# Mutating a nanobody against an S4 domain protein

This site on the RNA-binding S4 domain-containing protein of a candidate division Zixibacteria bacterium mixes basic side chains, a glutamate and hydrophobic patches across helices and loops. A binder has to cover the nonpolar surface without stranding the neighboring charges away from water. All structures here are modeled, and every verdict on binding is a prediction drawn from the modeled interface, not a measurement.

Target: MRLDDFLSTVGLIKRRTVAKEMALGGLIKINNNRAKPAHDVKVGDIISISGSHPVTVEITAVPTGNVSKEARSSYFKIV

Starting nanobody: EVQLVESGGGLVQPGGSLRLSCAASGFSISLDYLSWVRQAPGKGLEWIGRILLLGNTAYNPSLKSLVTISRDNSKNTLYLQMNSLRAEDTATYYCARENLYYYLSDDDFDIWGQGTTVTVSS

Modelled complex:
């Protein structure tokens, strides 16, 4: 699953286009490295999101379909 | 602290032009998404458009021909240029910071200005 798709699907960032722009702008890192929007994510990856609301998360699962609002937090944990 | 302050509203004749300003403090507009939203008297909120992190703009399709959004990062200020104004453009105009993150809130905006009023009348 692409980084930009993961971020929007699990609700870390509301829109995929915003996630893509933030990654292109250097605001998103995976395992301390700048990440492209198309980067494939995996369980155990550490994503840091910079900006006005900085957050760091660990991926605990990768979705295979749509994610309900209530299930969003089951795919990551804040570290 | 975190604040948005609109200015530049007033009375303008039909066919006129007006530029609104939104001065931000407590955060950098280059790191966030800002929108313009308006509310005509007795009506609901109408989204006008937004400026994106890299400076591209997106507009409400029904308003796209009337408005241009820009920003000046050195002044931390967002602008709304309005042209060919009509009586139906009479409204209070707000700038608002978008909430980009569902994990914080479902709200679309987390910071609002107090608004600036535009009256289009002869």
């Amino acid at each position: 699953m692409r980084l930009d798709d993961f971020l929007s699907t699990v609700g870390l960032i509301k829109r995929r286009t915003v996630a893509k722009e933030m990654a292109l702008g250097g605001l998103i890192k995976i395992n301390n490295n700048r990440a492209k929007p198309a980067h494939d994510v995996k369980v155990g990856d550490i994503i840091s999101i910079s900006g006005s609301h900085p957050v760091t998360v660990e991926i605990t699962a990768v979705p295979t379909g749509n994610v309900s609002k209530e299930a969003r937090s089951s795919y990551f944990k804040i570290v | 602290e975190v604040q948005l302050v609109e200015s530049g509203g007033g009375l303008v004749q039909p066919g006129g032009s007006l530029r609104l300003s939104c001065a931000a403090s407590g955060f950098s507009i280059s790191l966030d998404y800002l929108s313009w939203v308006r509310q005509a008297p007795g009506k609901g909120l109408e989204w006008i458009g937004r400026i994106l992190l890299l400076g591209n703009t997106a507009y409400n399709p029904s308003l796209k021909s009337l408005v241009t959004i820009s920003r000046d990062n050195s002044k931390n200020t967002l602008y709304l240029q309005m042209n060919s104004l009509r009586a139906e453009d009479t409204a209070t105009y707000y700038c608002a910071r978008e909430n980009l993150y569902y994990y914080l809130s479902d709200d679309d905006f987390d910071i609002w200005g107090q608004g600036t009023t535009v009256t289009v009348s002869s």

Numbering is sequential along each chain and follows no antibody scheme. Residues belong to the binder unless marked as the target's. Each trial mutates the incumbent, the best design so far, and is compared with it.

Trial 1. N99H/Y103L changes two CDR3 residues. N99 has a backbone hydrogen bond with target K14, while Y103 pairs its backbone with that of target G11 and rests against target L12 and V55. By the model, the mutant is less likely to bind, and the starting design stays. No reliable pose emerges, and neither mutation can be singled out.

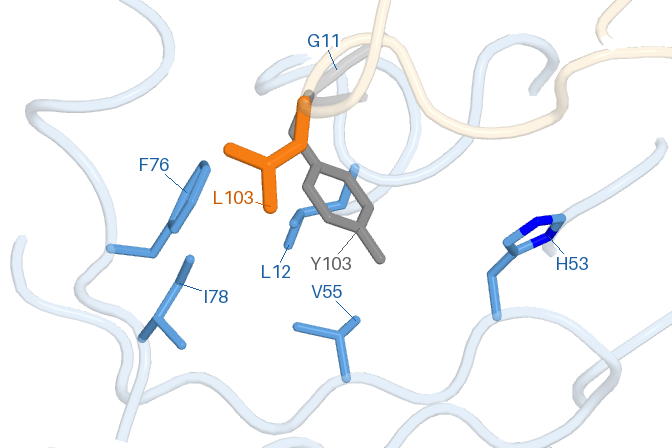
Y103L is shown near target G11, L12 and V55, with the old side chain gray, the new one orange and target residues blue. These views use one predicted model apiece and draw its polar contacts as dashes; the text counts only contacts that most of the models share.

Trial 2. L53K replaces a CDR2 leucine that lies against target E21, M22 and L27 and has a backbone hydrogen bond to that glutamate. Predicted binding becomes less likely, so the leucine stays. The model cannot place the mutant with confidence, but a charge may be costly beside the nonpolar target M22 and L27.

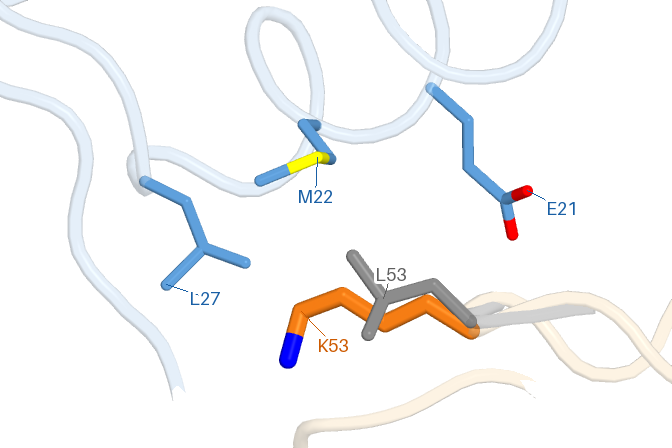
L53K is shown with target E21, M22 and L27.

Trial 3. Y102K replaces a CDR3 tyrosine that touches target G11, K14 and R72 and shares a main-chain hydrogen bond with the glycine. The model finds this design more likely to bind, and it becomes the incumbent. K102 keeps the contacts with target G11 and K14 and adds a backbone hydrogen bond to target R72. Elsewhere, E98 takes over from D108 in a salt bridge with target K14, and Y103 leaves target V55. A slender, flexible chain may fit between the target's long basic residues better than a ring.

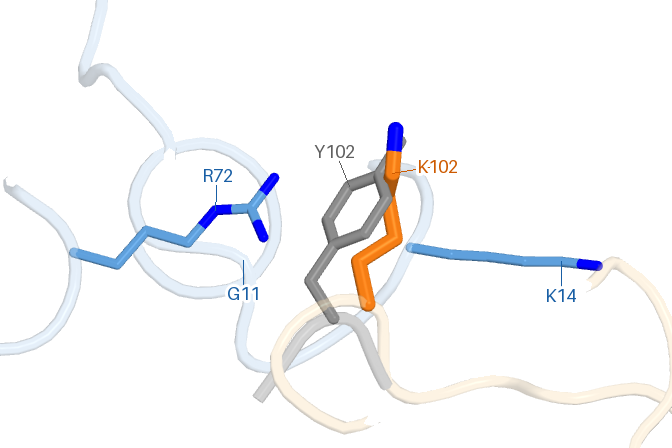
Y102K is shown with target G11, K14 and R72.

Trial 4. Y101R alters the CDR3 tyrosine seated against target I13, M22 and H53. This mutant is less likely to bind in the model and is dropped. Its pose is uncertain, though a largely nonpolar seat plausibly suits an aromatic ring better than a charged guanidinium group.

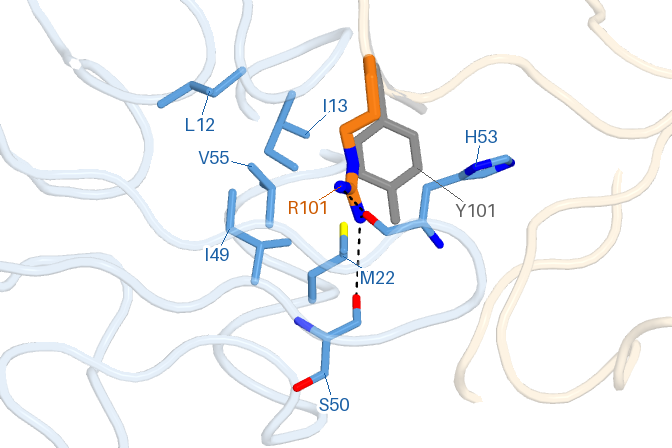
Y101R is shown with target I13, M22, I49 and H53.

Trial 5. D32E lengthens a CDR1 acid that hydrogen-bonds to target S52. The predicted likelihood of binding is about the same, and the incumbent keeps D32. Glutamate makes the same bond, which suggests that this contact tolerates an extra methylene.

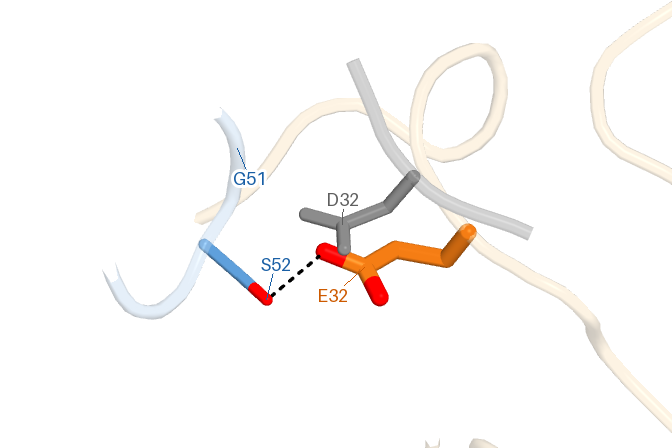
D32E is shown with target G51 and S52.

Trial 6. Y33N/K102E spans CDR1 and CDR3. Y33 lies against target V18 and E21 and hydrogen-bonds to the latter, while K102 contacts target G11, K14 and R72. The model rates the pair less likely to bind, and both are discarded. Without a dependable pose, the lost ring and the reversed charge are both possible causes.

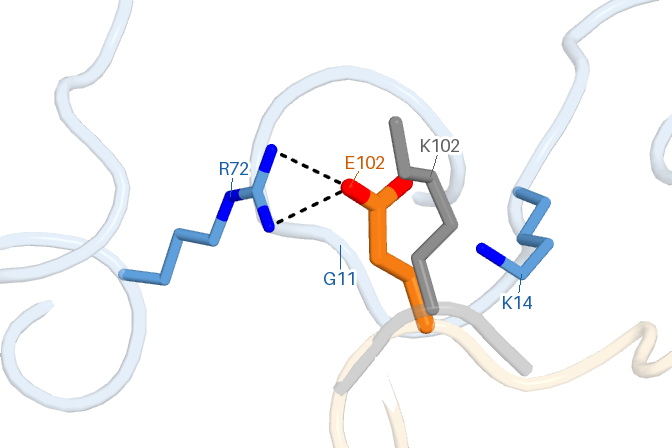
K102E is shown with target G11, K14 and R72.

Trial 7. Y101K/D106R replaces the ring against target I13, M22 and H53, along with a CDR3 acid that forms a salt bridge with target K69. Binding is far less likely by the model, so the incumbent stands. No trustworthy pose results. The pair may suffer both from a charge in a nonpolar seat and from repulsion between R106 and target K69.

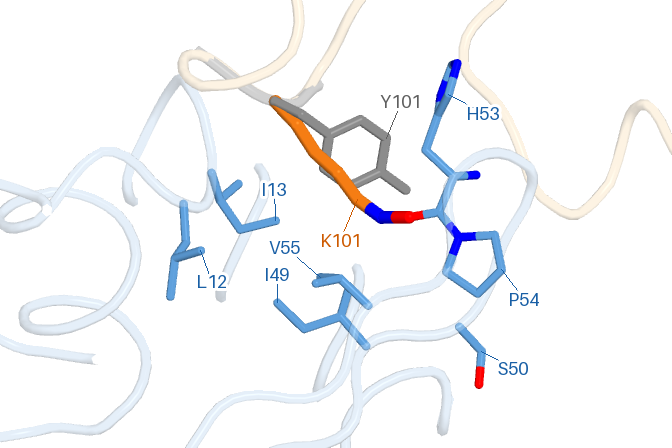
Y101K is shown with target I13, I49 and H53.

Trial 8. L100P changes a CDR3 leucine that touches target V18 and makes a main-chain hydrogen bond with target K14. The mutant is predicted to be far less likely to bind and is set aside. Its pose is unresolved, but proline lacks an amide hydrogen and restricts the backbone, so it could disrupt this pairing or reshape the loop.

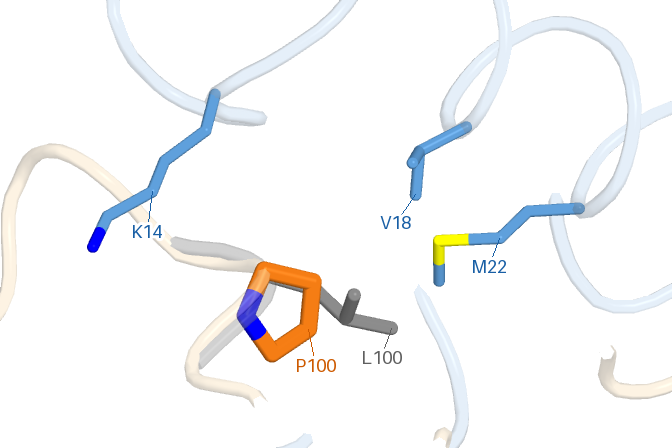
L100P is shown with target K14, V18 and M22.

Trial 9. Y33F/L53F introduces two phenylalanines. Y33 touches target V18 and hydrogen-bonds to target E21, and L53 meets target E21, M22 and L27. The result is less likely to bind, by the model, and is not kept. With no firm pose to inspect, the cost could lie in the missing hydroxyl at 33, the added bulk at 53, or both.

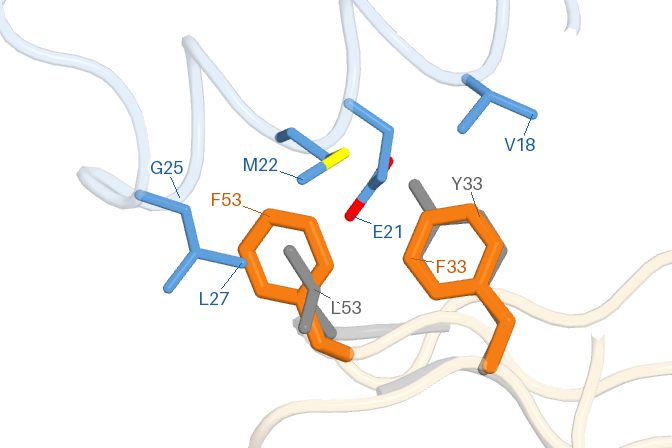
Y33F and L53F are shown with target V18, E21, M22 and L27.

Trial 10. L52K/L53I changes adjacent CDR2 leucines that both touch target E21, with L53 also reaching target M22 and L27. Modeled binding becomes more likely, and both mutations join the incumbent. K52 lies along target E21, I53 retains only target L27, and K102 loses its backbone bond to target R72. Lysine may complement the nearby acid while isoleucine keeps position 53 nonpolar, but their contributions are not separated.

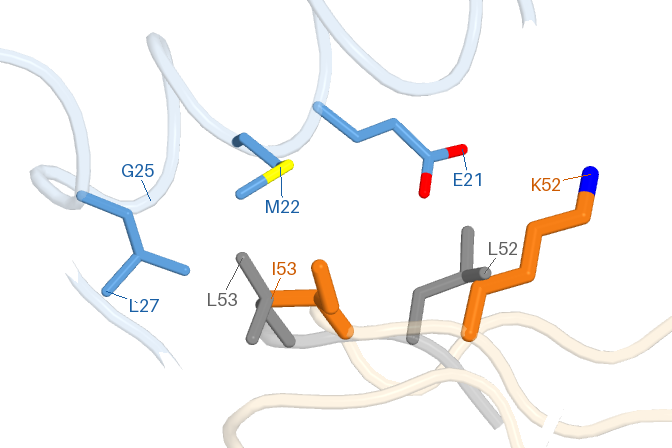
L52K and L53I are shown with target E21, M22 and L27.

Trial 11. K102R swaps one basic residue for another where lysine touches target G11 and K14, close to the positive charge of target R72. The model judges arginine less likely to bind, so lysine remains. The contacts are unchanged and do not explain the difference, although positive charge alone is evidently not enough here.

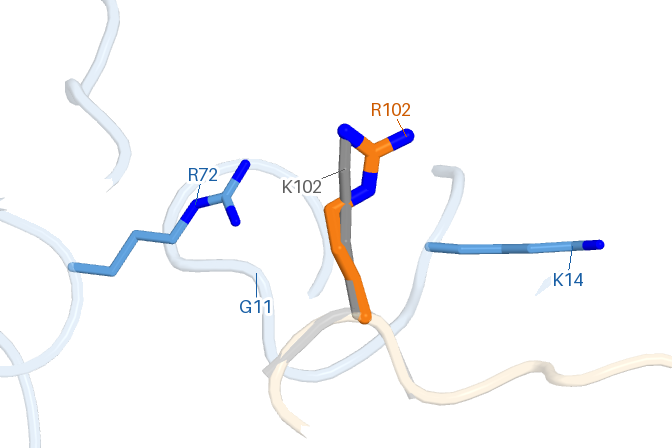
K102R is shown with target G11, K14 and R72.

Trial 12. Y103F removes the hydroxyl from a residue that rests on target L12 and pairs its backbone with target G11. This design is less likely to bind by the model, and Y103 stays. Phenylalanine keeps both contacts and also reaches target V55, so the contacts offer no reason for the loss. The hydroxyl may help in a partly solvent-exposed position.

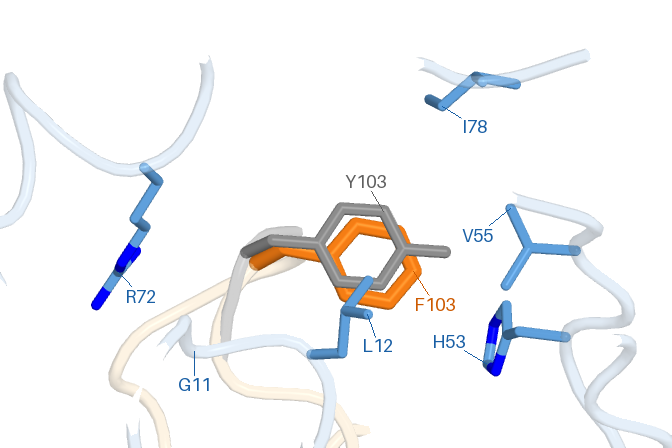
Y103F is shown with target G11, L12 and V55.

Trial 13. D32S/Y103I alters the acid bonded to target S52 and the tyrosine at target G11 and L12. The prediction is a design far less likely to bind, and neither mutation is kept. S32 has no lasting contact with the target. I103 keeps the backbone bond and touches target L12 and F76. Losing the CDR1 hydrogen bond and losing the ring may both contribute.

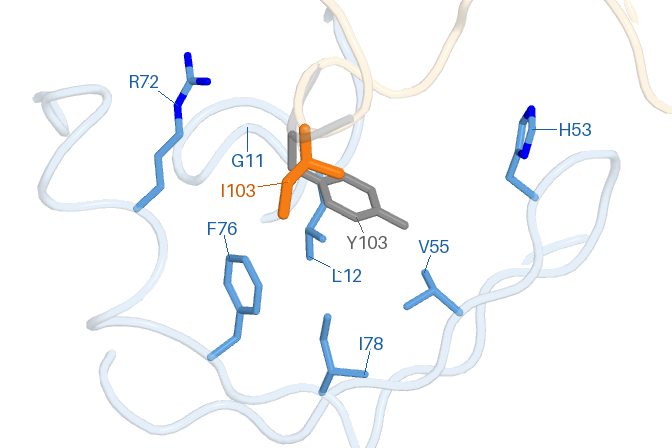
Y103I is shown with target G11, L12 and F76.

Trial 14. Y103R puts a charge in place of the same tyrosine, which contacts target G11 and L12. By the model, binding is far less likely, and the incumbent holds. R103 preserves the backbone bond but trades target L12 for target F76, while K102 loses its packing against target G11. The backbone bond appears insufficient without a suitable side chain.

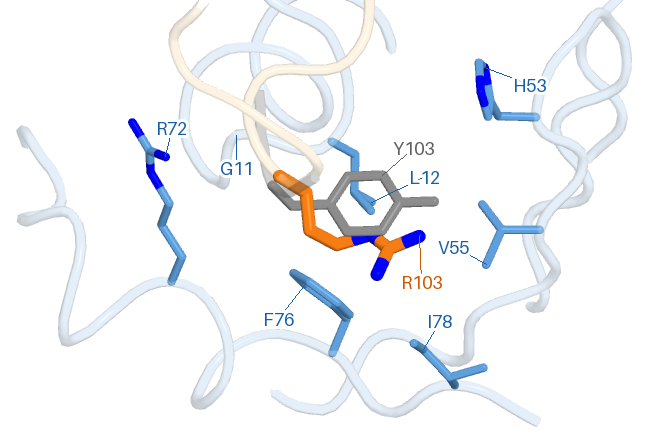
Y103R is shown with target G11, L12, R72 and F76.

Trial 15. E98Y/K102D changes the acid paired with target K14 and the lysine beside target G11, K14 and R72. The mutant comes out far less likely to bind in the model and is dropped. Y98 leans on target K14, D102 forms salt bridges with target K14 and R72, and R50 no longer sits near the like charge of target R15. These apparently favorable changes do not explain the result, though the lost E98 salt bridge may matter.

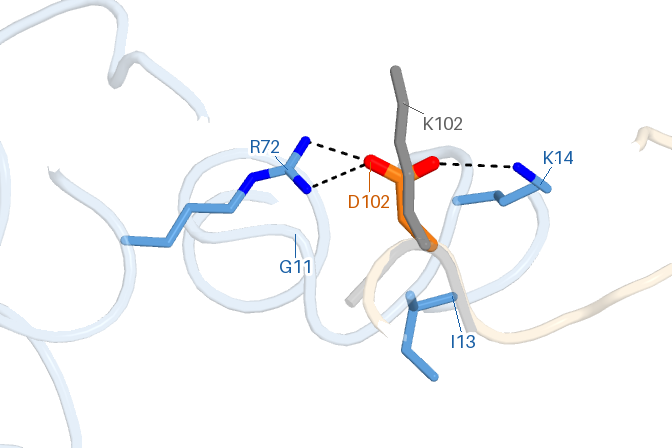
K102D is shown with target G11, K14 and R72.

Trial 16. K52Q/N99R replaces the lysine against target E21 and an asparagine that now only grazes target K14. The model makes this pair far less likely to bind, leaving the incumbent in place. Q52 and N56 both hydrogen-bond to target E21, R99 hardly reaches target K14, and L104 loses target H53. Removing a positive charge near the target's acid and adding one near its lysine could each be unfavorable.

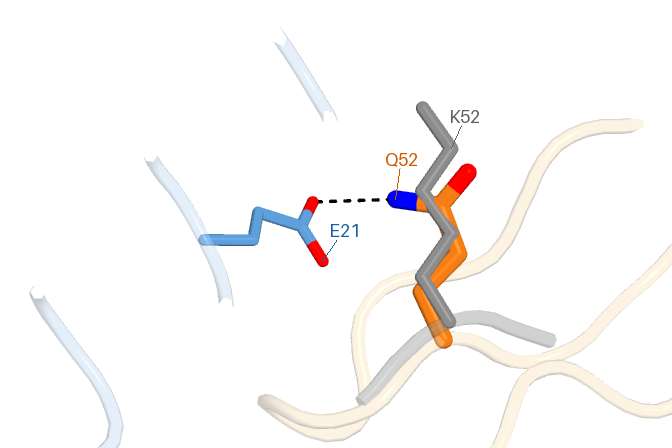
K52Q is shown with target E21.

Trial 17. Y101F/D110Q changes the ring on target I13, M22 and H53 and a CDR3 acid in marginal contact with that histidine. Binding is predicted to be less likely, so neither is carried forward. F101 keeps the ring's contacts and adds target I49, while Q110 touches and hydrogen-bonds to target H53. The added contacts leave the decline unexplained.

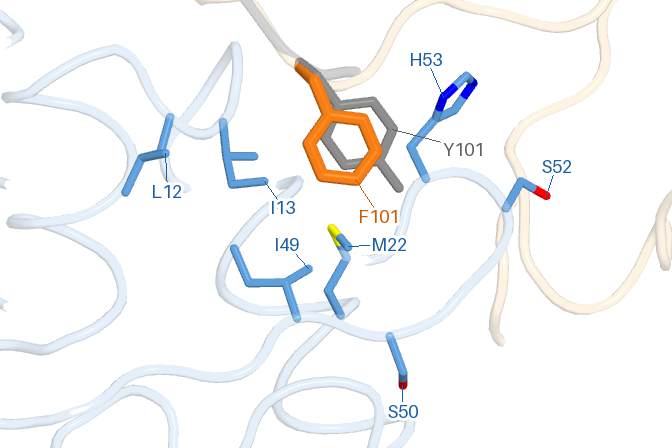
Y101F is shown with target I13, M22, I49 and H53.

Trial 18. L31N/A58E changes a CDR1 leucine against target L27 and G51 and a CDR2 alanine with no persistent target contact. The model finds the pair more likely to bind, making this the new incumbent. N31 keeps the leucine's neighbors, E58 likewise has no stable partner, and I53 gains target M22. That packing or long-range attraction between E58 and the basic site may help, but neither mutation can take the credit alone.

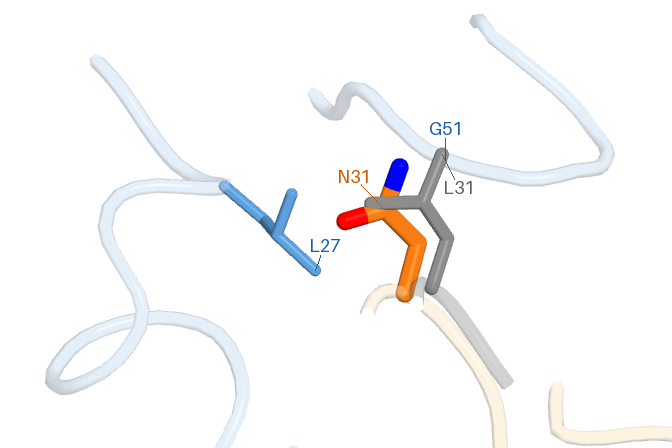
L31N is shown with target L27 and G51.

Trial 19. K102Y/Y103F restores the starting tyrosine where lysine touches target G11 and K14, and removes the hydroxyl from its neighbor at target G11 and L12. The design is far less likely to bind, by the model, and is discarded. Y102 meets target G11, K14 and R72, while F103 keeps target L12 but loses the backbone bond. R97 gains a hydrogen bond to target S52 and D107 a backbone bond to target K14, but the E98 salt bridge disappears. The outcome agrees with trials 3 and 12, which separately favor K102 and Y103.

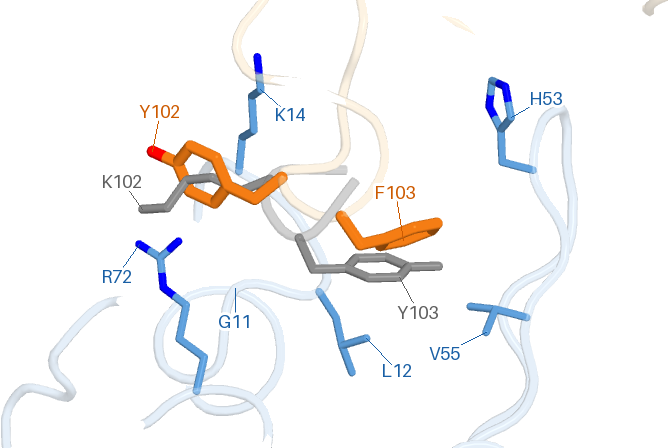
K102Y and Y103F are shown with target G11, L12, K14 and R72.

The best design overall is the incumbent from trial 18, carrying L31N/L52K/L53I/A58E/Y102K. By the model it is far more likely to bind than the start, with moderate confidence in the predicted interface.

Final nanobody: EVQLVESGGGLVQPGGSLRLSCAASGFSISNDYLSWVRQAPGKGLEWIGRIKILGNTEYNPSLKSLVTISRDNSKNTLYLQMNSLRAEDTATYYCARENLYKYLSDDDFDIWGQGTTVTVSS

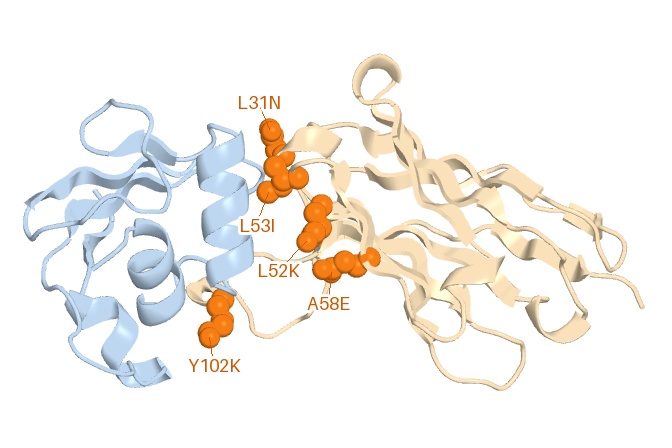
The whole final complex is shown with the target pale blue, the binder pale orange and side chains that differ from the start as orange spheres.

The predictions favor a CDR3 that pairs its backbone with the target's loop, L100 with target K14 and Y103 with target G11. Around that pairing, L100 covers target V18, Y101 sits on target I13, M22 and H53, Y103 covers target L12, and L104 meets target H53. Tyrosine is preferred among the residues tried at 101 and 103, and lysine at 102 despite the nearby target R72. The acids E98 and D106 pair with target K14 and K69, although neither is tested alone.

In CDR1 and CDR2, the favored design offers an acid of either length at 32 to target S52. It meets target E21 with a hydrogen bond from Y33 and, in the final model, a salt bridge from K52, while an aliphatic residue at 53 covers target M22 and L27. The predictions argue against proline at 100, positive charge at 53, 101 or 103, and a ring or guanidinium group at 102. They also caution against choosing a mutation merely because it adds contacts, since several designs that gain them are modeled as less likely to bind.